Designing a Minibinder for a Saccharomycetales Protein Kinase

The starting design was a 70-residue minibinder with two helices laid against a protein kinase domain-containing protein from Saccharomycetales. Every structure and binding outcome here comes from computation rather than experiment.

Target: MSSRPAQLPQATAYTMDSVTDNHTGLSSPMVVKEYNEIGKGAFGTVVQAKLKFDSAPDTPDSWYGPFAIKRVPAQTEYKSRELETLRAVNHPNVIQLKYFFDKLDPRDNIVYQNLVMECLPSTLQIEIKNYRVHQLILPLSHIKVYSYQIARAMMYLHAQGICHRDIKPSNILIDPKTLVLKICDFGSAKKLEPNAPSVSYICSRFYRAPELIVGCQIYSTKIDIWGLGCVIAEMFLGRAIFQGEDPYLQLREISKLLGPPGKEFVYRSNPGYDGPTYSTKLFSSSIPTRFAKVFNNASTDAVDLLMHVLVYEPELRPTPRRIMCHQFFDDLKNREFRVRPRNRTDELSVEHLFRFSDYELQVLGSLTSHLQLY

Starting design: DNLEELENQIKAFKYLIREAIEVYEQIVEKIKKGKFNNELFELIRQFKEILEDIGIIYKQIIKLIKKILQ

In silico complex, binder last:
């Protein structure tokens, strides 16, 4: 007897002869049950679903999920870069691909690739907005826990040469009840090769690194570090720090904090750049004074981190493992450190943030000693 | 100053038109070679975004001209 008598919300279920489990690489027949219950508009080509082995009984214990399924037209002759990237990654702070399969849509006769991924209830963008509507910002403990997890995910990705190229709060999934964070949306991600050109018109504008704005095509994973700086800044400000209406007004906003981009920076980024550089006069205040003014609600440790990350020269931006070791995160290493999730009365430990895989220990190298619990 | 701002937006407009032409040429080349892959779709997305930004800058230029003529 089915454990789901007369439940009406299961309108779309279908069987697939071959669903690939990304972890094992094995394919098997599975039943897919898609729901039409999650928010409108925010889930355009994405649906929530559960999956069951076709051979398993139809009982609640047999269903896996909930998952998010992203559908994209399949490329018959070439591997999807997004799928290839998702298959290559496995990290607690990166959204995990669980299953994938191709399905013909009889309505348009197009084969769609279905990416079955982990599902988290919220985004960092939504969480920042939830606080902002009450004229608040995230608690400092939440900013530290979230920022550390983003840096840790970037350490994992960058060690493999993978650049996300679209770091922003809406691409950062969170569970507000656990403060678990996962980077998502690898549709722009690329494994960067040394001295091979890549498109410069990438990343969402507010989070676009200045080398991209001036047209650099030989850039590095350091564009993600700029994005991280913008995300951390937004958690402190409740809004994006640089809000240009076009890419060059974006550069103008950046220059209000950092001064105009230097001629050497522009030349090394793109010798052919002849767009605006906003070589206006600067006030006499120092860069540290300007940062302290913008981040007047932040500690000196937070301002120091942001000043090291938000710099024109990509090679001067710290690597993710160096960011994780910054003094801003020092109290996370205290075994007595506790964080209280929004709308809860109990507190959580964060010791798990320092349980590294063998691969992560290899990437950290000698910096592992700076990330010991005390 | 509105005039300096207008000069900068004209520079941005000219630079983006040149980028749009270069991206268009890359799209055509990949189509002719039958390379229907992620890189082609990335170029098409880029071309669309460049055109949208050209439109935004055009409107800003017109607004600035109107301010200067007042």
């Amino acid at each position: 007897m089915s454990s789901r008598p007369a439940q009406l919300p299961q309108a779309t279920a279908y069987t697939m002869d071959s669903v690939t489990d990304n972890h094992t690489g094995l394919s098997s027949p599975m039943v897919v049950k898609e729901y039409n219950e999650i928010g409108k508009g925010a889930f355009g080509t994405v649906v929530q679903a559960k999956l069951k082995f076709d051979s398993a009984p139809d009982t609640p214990d047999s269903w896996y999920g909930p998952f998010a399924i992203k559908r994209v037209p399949a490329q018959t002759e070439y591997k999807s870069r997004e799928l290839e990237t998702l298959r290559a990654v496995n990290h607690p702070n990166v959204i995990q691909l669980k299953y994938f399969f191709d399905k013909l849509d009889p309505r348009d006769n197009i084969v769609y690739q279905n990416l079955v991924m982990e599902c988290l209830p919220s985004t960092l963008q939504i969480e920042i907005k939830n606080y902002r509507v009450h004229q608040l910002i995230l608690p400092l403990s939440h900013i530290k826990v979230y920022s550390y997890q983003i840096a840790r995910a970037m350490m994992y990705l960058h060690a493999q040469g993978i650049c996300h190229r679209d770091i922003k709060p809406s691409n950062i999934l969170i569970d507000p009840k656990t403060l678990v964070l996962k980077i998502c949306d690898f549709g722009s991600a690329k494994k960067l090769e040394p001295n091979a050109p890549s498109v410069s018109y990438i990343c969402s504008r507010f989070y676009r690194a200045p080398e991209l704005i001036v047209g650099c095509q030989i850039y590095s994973t350091k564009i993600d570090i700029w994005g991280l700086g913008c995300v951390i800044a937004e958690m402190f400000l409740g809004r994006a720090i640089f809000q240009g209406e076009d890419p060059y007004l974006q550069l103008r906003e950046i220059s209000k904090l950092l001064g105009p981009p230097g001629k050497e920076f522009v030349y090394r980024s793109n010798p052919g750049y002849d767009g605006p550089t906003y070589s206006t006069k600067l006030f006499s205040s120092s860069i540290p004074t300007r940062f302290a003014k913008v981040f007047n609600n932040a500690s000196t440790d937070a301002v120091d981190l942001l000043m090291h990350v938000l710099v024109y020269e990509p090679e001067l931006r710290p690597t993710p493992r160096r960011i994780m070791c910054h003094q801003f995160f020092d109290d996370l290493k205290n075994r007595e450190f506790r964080v209280r999730p929004r709308n809860r009365t109990d507190e959580l430990s964060v010791e798990h943030l320092f349980r590294f895989s063998d691969y992560e220990l290899q990437v950290l190298g000698s910096l592992t000693s700076h990330l010991q619990l005390y | 100053d509105n005039l300096e701002e207008l000069e900068n937006q004209i520079k941005a407009f000219k630079y983006l038109i040149r980028e749009a032409i270069e991206v268009y040429e890359q799209i055509v080349e990949k189509i002719k070679k039958g390379k229907f892959n992620n890189e082609l779709f990335e170029l098409i997305r880029q071309f669309k975004e460049i055109l949208e930004d050209i439109g935004i800058i055009y409107k800003q230029i017109i607004k600035l001209i109107k301010k200067i003529l007042q």

Binder helix 1 lay along target Y248 and the G272–P276 loop. Helix 2 ran from target R81 past V199 and Y201 to D246. Each round changed binder residues in the template, the best design so far, and was judged against it.

Round 1. In N38S/I50R, the original asparagine rested against target R81 and the isoleucine against target Y201. Predicted affinity decreased sharply. S38 only grazed R81, while R50 stayed on Y201. A weakened contact or a poorly placed charge could have been responsible. The template was kept.

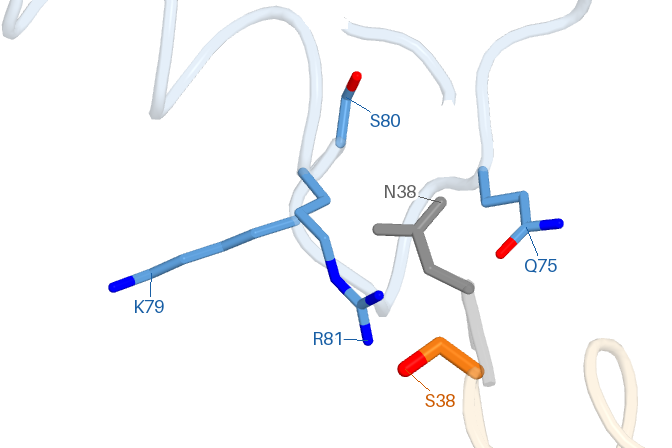
N38S near target Q75, K79, S80 and R81, with the old side chain gray, the new one orange and target residues blue. Here and below, any dashes link polar atoms that lie close in one sampled model; some don't hold up in repeat predictions, and the text doesn't count them.

Round 2. A12E/Q46M replaced an alanine touching target Y248 and P276 and a glutamine touching target V199 and Y201. Computed binding went far down, and the pair was dropped. M46 retained its neighbors. E12 hydrogen-bonded to the Y248 backbone but approached target D246, suggesting repulsion between negative charges.

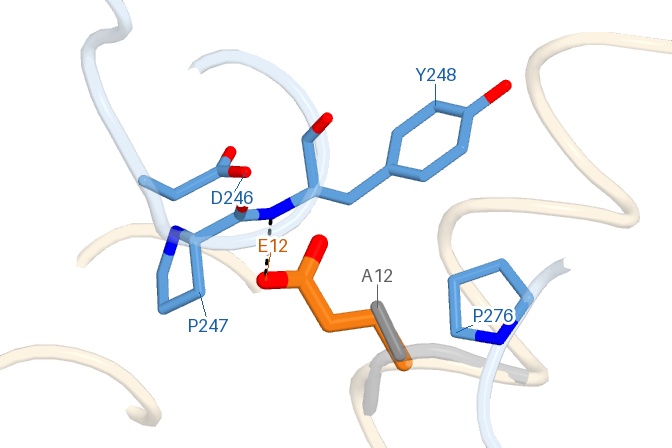
A12E with target D246, P247, Y248 and P276.

Round 3. E4N/A12V changed a glutamate that brushed target T280 and the alanine against target Y248 and P276. The pair badly underperformed in silico and was discarded. No reliable bound arrangement emerged, so contacts could not explain the result.

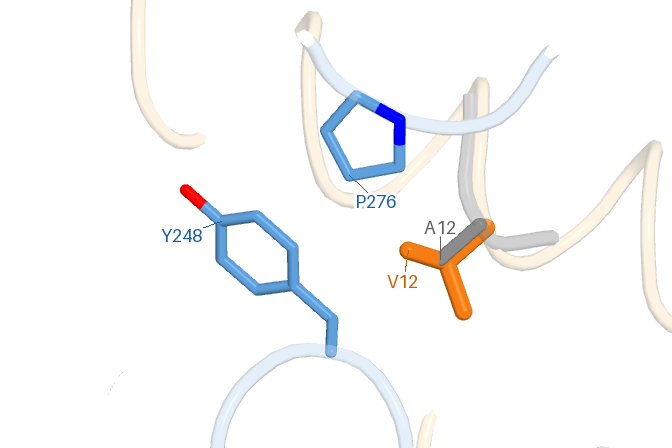
A12V with target Y248 and P276.

Round 4. Before R18A/D53N, the arginine bound the target's G272 backbone and D274, while the aspartate hydrogen-bonded to target Y201, paired with R205 and touched P247. Predicted binding was much weaker, so the template stood. A18 had no lasting contact, and N53 kept only P247. Losing charge pairing on both helices was the likely cost.

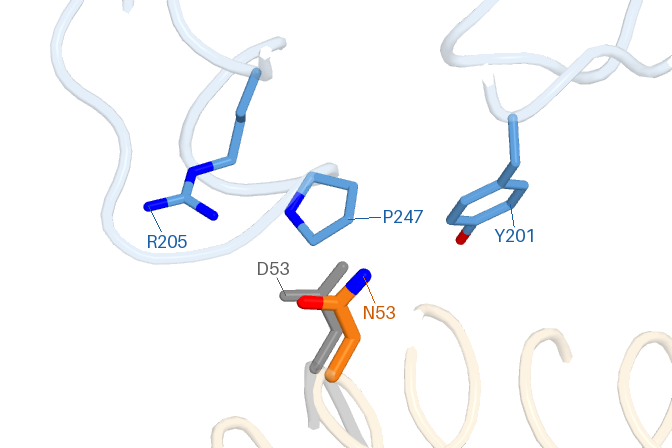
D53N with target Y201, R205 and P247.

Round 5. E19D/N38E altered a glutamate skimming target S200 and Y201 and the asparagine on target R81. Predicted affinity held about steady, and neither change was adopted. D19 remained marginal. E38 touched target S80 and gained a salt bridge and a backbone hydrogen bond with R81, yet the pair showed no net benefit.

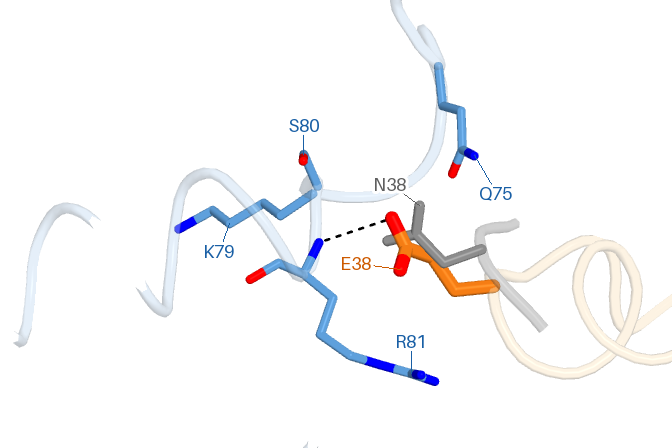
N38E with target Q75, K79, S80 and R81.

Round 6. A12M/L43Y replaced the alanine on target Y248 and P276 and a leucine that scarcely reached target V199. Computed binding went up, and this became the template. M12 added target P247 to its neighbors, Y43 settled against V199, and binder E5 and N8 gained hydrogen bonds to Y248. Fuller nonpolar packing plausibly helped, though neither change was tested alone.

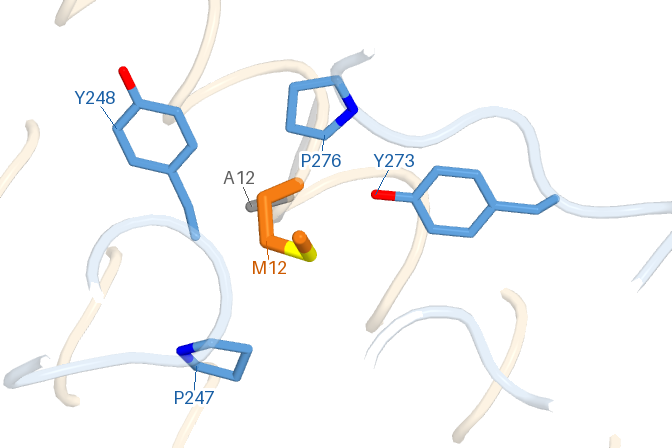
A12M with target P247, Y248, Y273 and P276.

Round 7. N8G/R18K changed an asparagine that hydrogen-bonded to target Y248 and touched P276, and the arginine paired with target D274. Predicted binding was essentially unchanged, as was the template. G8 nearly lost contact, while K18 kept the salt bridge and bonded to the target's G272 backbone. The effects may have been small or offsetting.

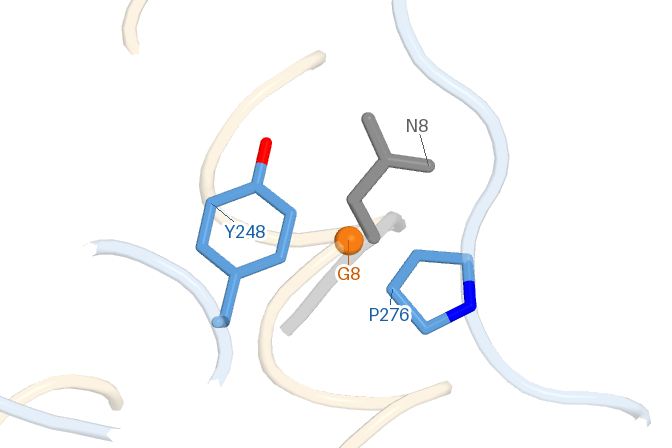
N8G with target Y248 and P276.

Round 8. In M12W/Y15M, the outgoing methionine contacted target P247, Y248 and P276. The tyrosine hydrogen-bonded to the target's V214 backbone and N270 and lay against Y273 and G275. This pair was expected to hurt greatly and was rejected. W12 also reached target I213 and Y273, but M15 lost the tyrosine's hydrogen bonds. That loss, or crowding by tryptophan, may have outweighed the wider contact.

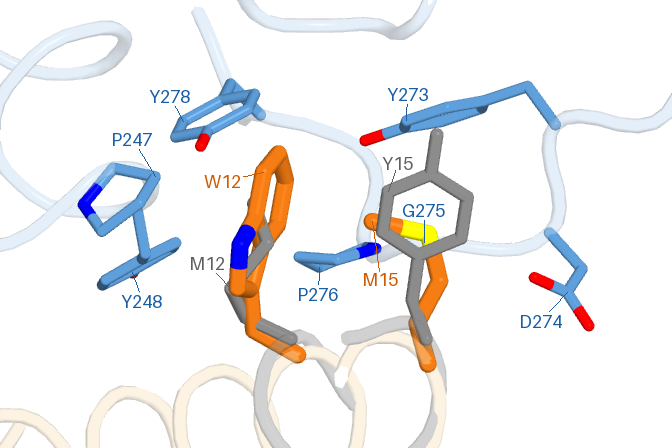
M12W/Y15M with target P247, Y248, Y273–P276 and Y278.

Round 9. Q9R/N37D replaced a glutamine that hydrogen-bonded to target D246 and touched Y248, and a loop asparagine grazing target Y78. Predicted affinity decreased, leaving the template in place. D37 stayed peripheral. R9 formed a salt bridge with D246 but also neared target R252, whose positive charge may have repelled it.

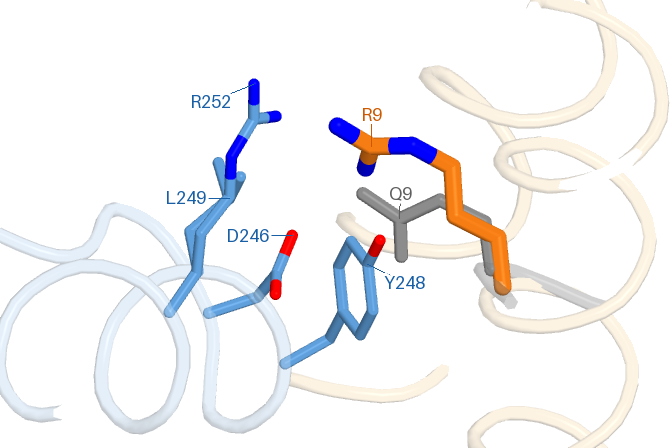
Q9R with target D246, Y248, L249 and R252.

Round 10. Q9L/N38E revisited the glutamine on target D246 and Y248 and the asparagine on target R81. Computed binding stayed about level, and the template remained. L9 kept Y248 but lost the D246 hydrogen bond, while E38 again paired with R81. Either the bond mattered little or other gains compensated.

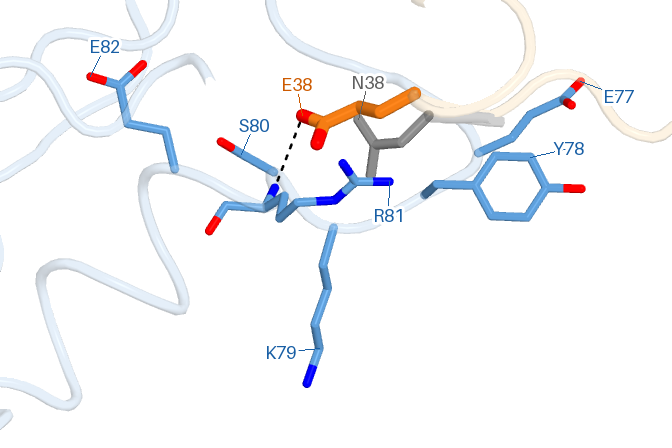
N38E with target E77–E82, including R81.

Round 11. M12V/E49L exchanged the methionine on target P247, Y248 and P276, and a glutamate that touched target Y201 and paired with R208. Predicted binding was far weaker, and both changes were set aside. V12 fell short of P247, and L49 lost the salt bridge. Both designs with V12 fared poorly in silico, suggesting that a short, branched side chain fitted badly, though valine was never isolated.

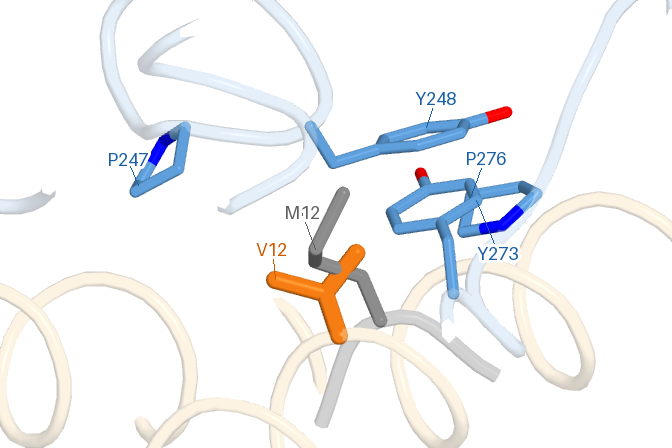
M12V with target P247, Y248, Y273 and P276.

Round 12. Y15R/R45I changed the tyrosine bonded to target V214 and N270 and an arginine then barely reaching target S188 and I202. The design underperformed the template in silico and was not kept. R15 held V214 and paired with target D274 but lost N270, while I45 touched target F43. The new salt bridge may have been a poor substitute for tyrosine's fit.

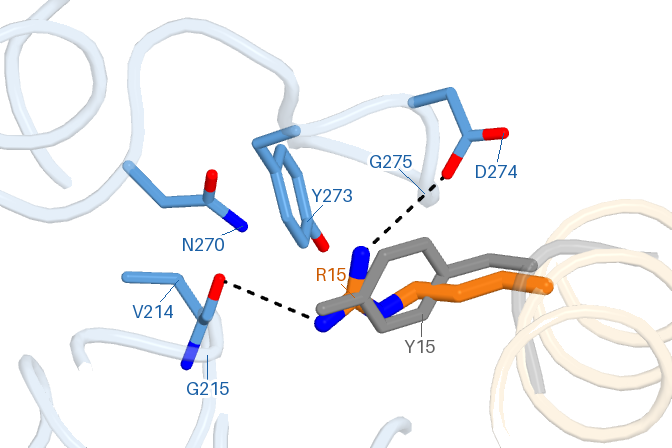
Y15R with target V214, G215, N270 and Y273–G275.

Round 13. R18K/E19H replaced the arginine paired with target D274 and the glutamate skimming target S200. Predicted affinity increased, making this the new template. K18 kept D274 and added the target's G272 backbone, and H19 lay against target Y201. Binder R45 and Q46 gained hydrogen bonds to target Y201 and S200, respectively. Histidine's ring contact may have contributed, but round 7 had not isolated R18K, so credit stayed with the pair.

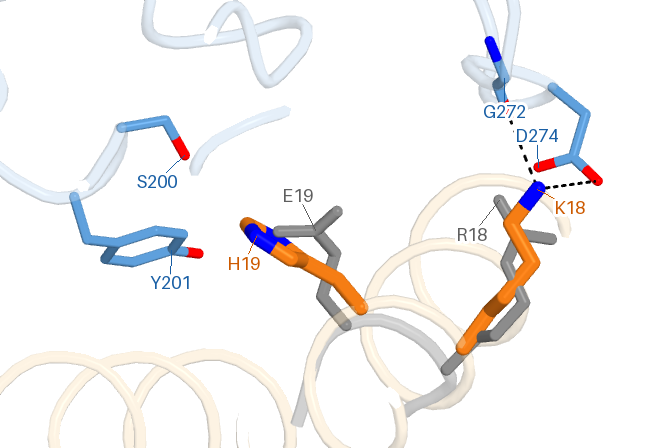
R18K/E19H with target S200, Y201, G272 and D274.

Round 14. E4D/F36Y altered a glutamate on target T280 and a loop phenylalanine that touched target Y78 and hydrogen-bonded to it through the backbone. Computed binding hardly moved, so the template was retained. D4 lost steady contact, and Y36 only brushed target E77 and Y78. These edge contacts apparently contributed little.

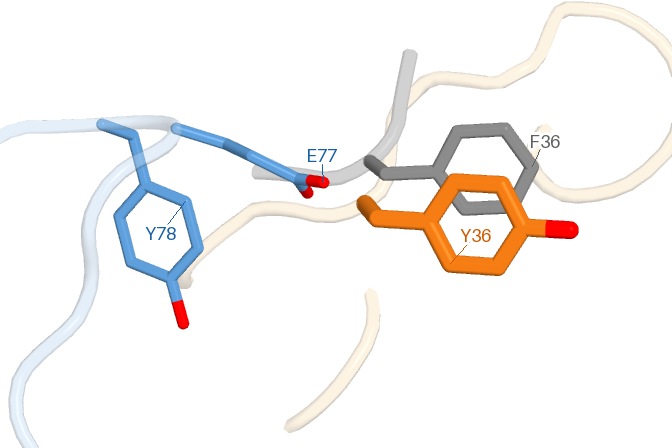
F36Y with target E77 and Y78.

Round 15. Q9E/Y15P changed the glutamine bonded to target D246 and the tyrosine bonded to target V214 and N270. Predicted affinity decreased steeply, and the pair was abandoned. E9 put a negative charge beside D246, and P15 kept only target G275. Repulsion, lost hydrogen bonds and proline's tendency to disrupt helices could all have contributed.

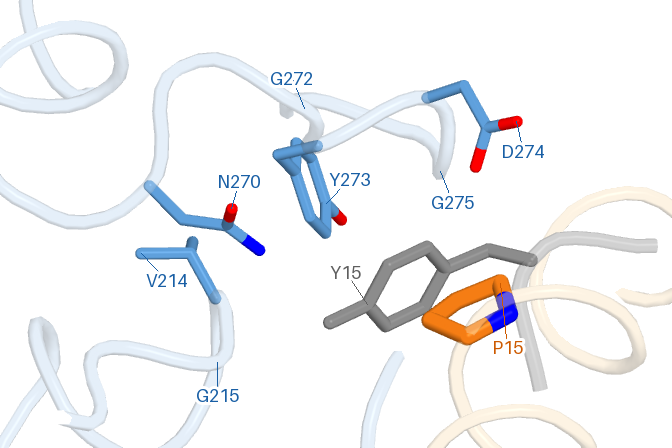
Y15P with target V214, G215, N270 and G272–G275.

Round 16. E39Q/E49F replaced one glutamate grazing target R81 and K190 and another resting on target Y201. Computed binding went down, and the template stayed. Q39 remained marginal and F49 kept Y201, but binder R45 lost its hydrogen bond to the Y201 backbone. Removing negative charge near the target's basic residues may have been unfavorable.

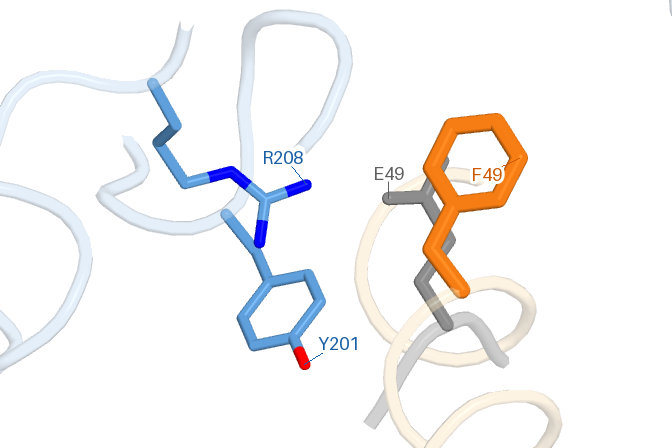
E49F with target Y201 and R208.

The best design overall came from round 13 and carried A12M/R18K/E19H/L43Y. It outperformed the start in silico, with a confidently modelled interface.

Final design: DNLEELENQIKMFKYLIKHAIEVYEQIVEKIKKGKFNNELFEYIRQFKEILEDIGIIYKQIIKLIKKILQ

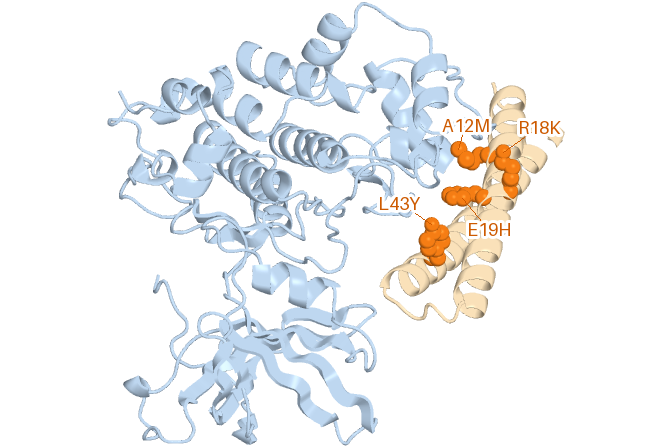
The final complex, with the target pale blue, the binder pale orange and side chains differing from the start as orange spheres.

Because changes came in pairs, the preferences of single positions remain inferences. On binder helix 1, the predictions favored flexible, nonpolar methionine at 12 against target P247, Y248 and P276, and tyrosine at 15 for hydrogen bonding to target V214 and N270. They also favored a neutral residue at 9, between target D246 and R252, a positive one at 18 facing target D274, and histidine at 19 beside target Y201.

On helix 2, they favored Y43 against target V199, Q46 and I50 around target Y201, and acidic residues at 49 and 53 near target R208 and R205. Binder E42, paired with target R81 and R165, was never varied. The predictions argued against glutamate, valine or tryptophan at 12, replacing Y15, placing like charges together, and stripping the charges from 18, 49 and 53.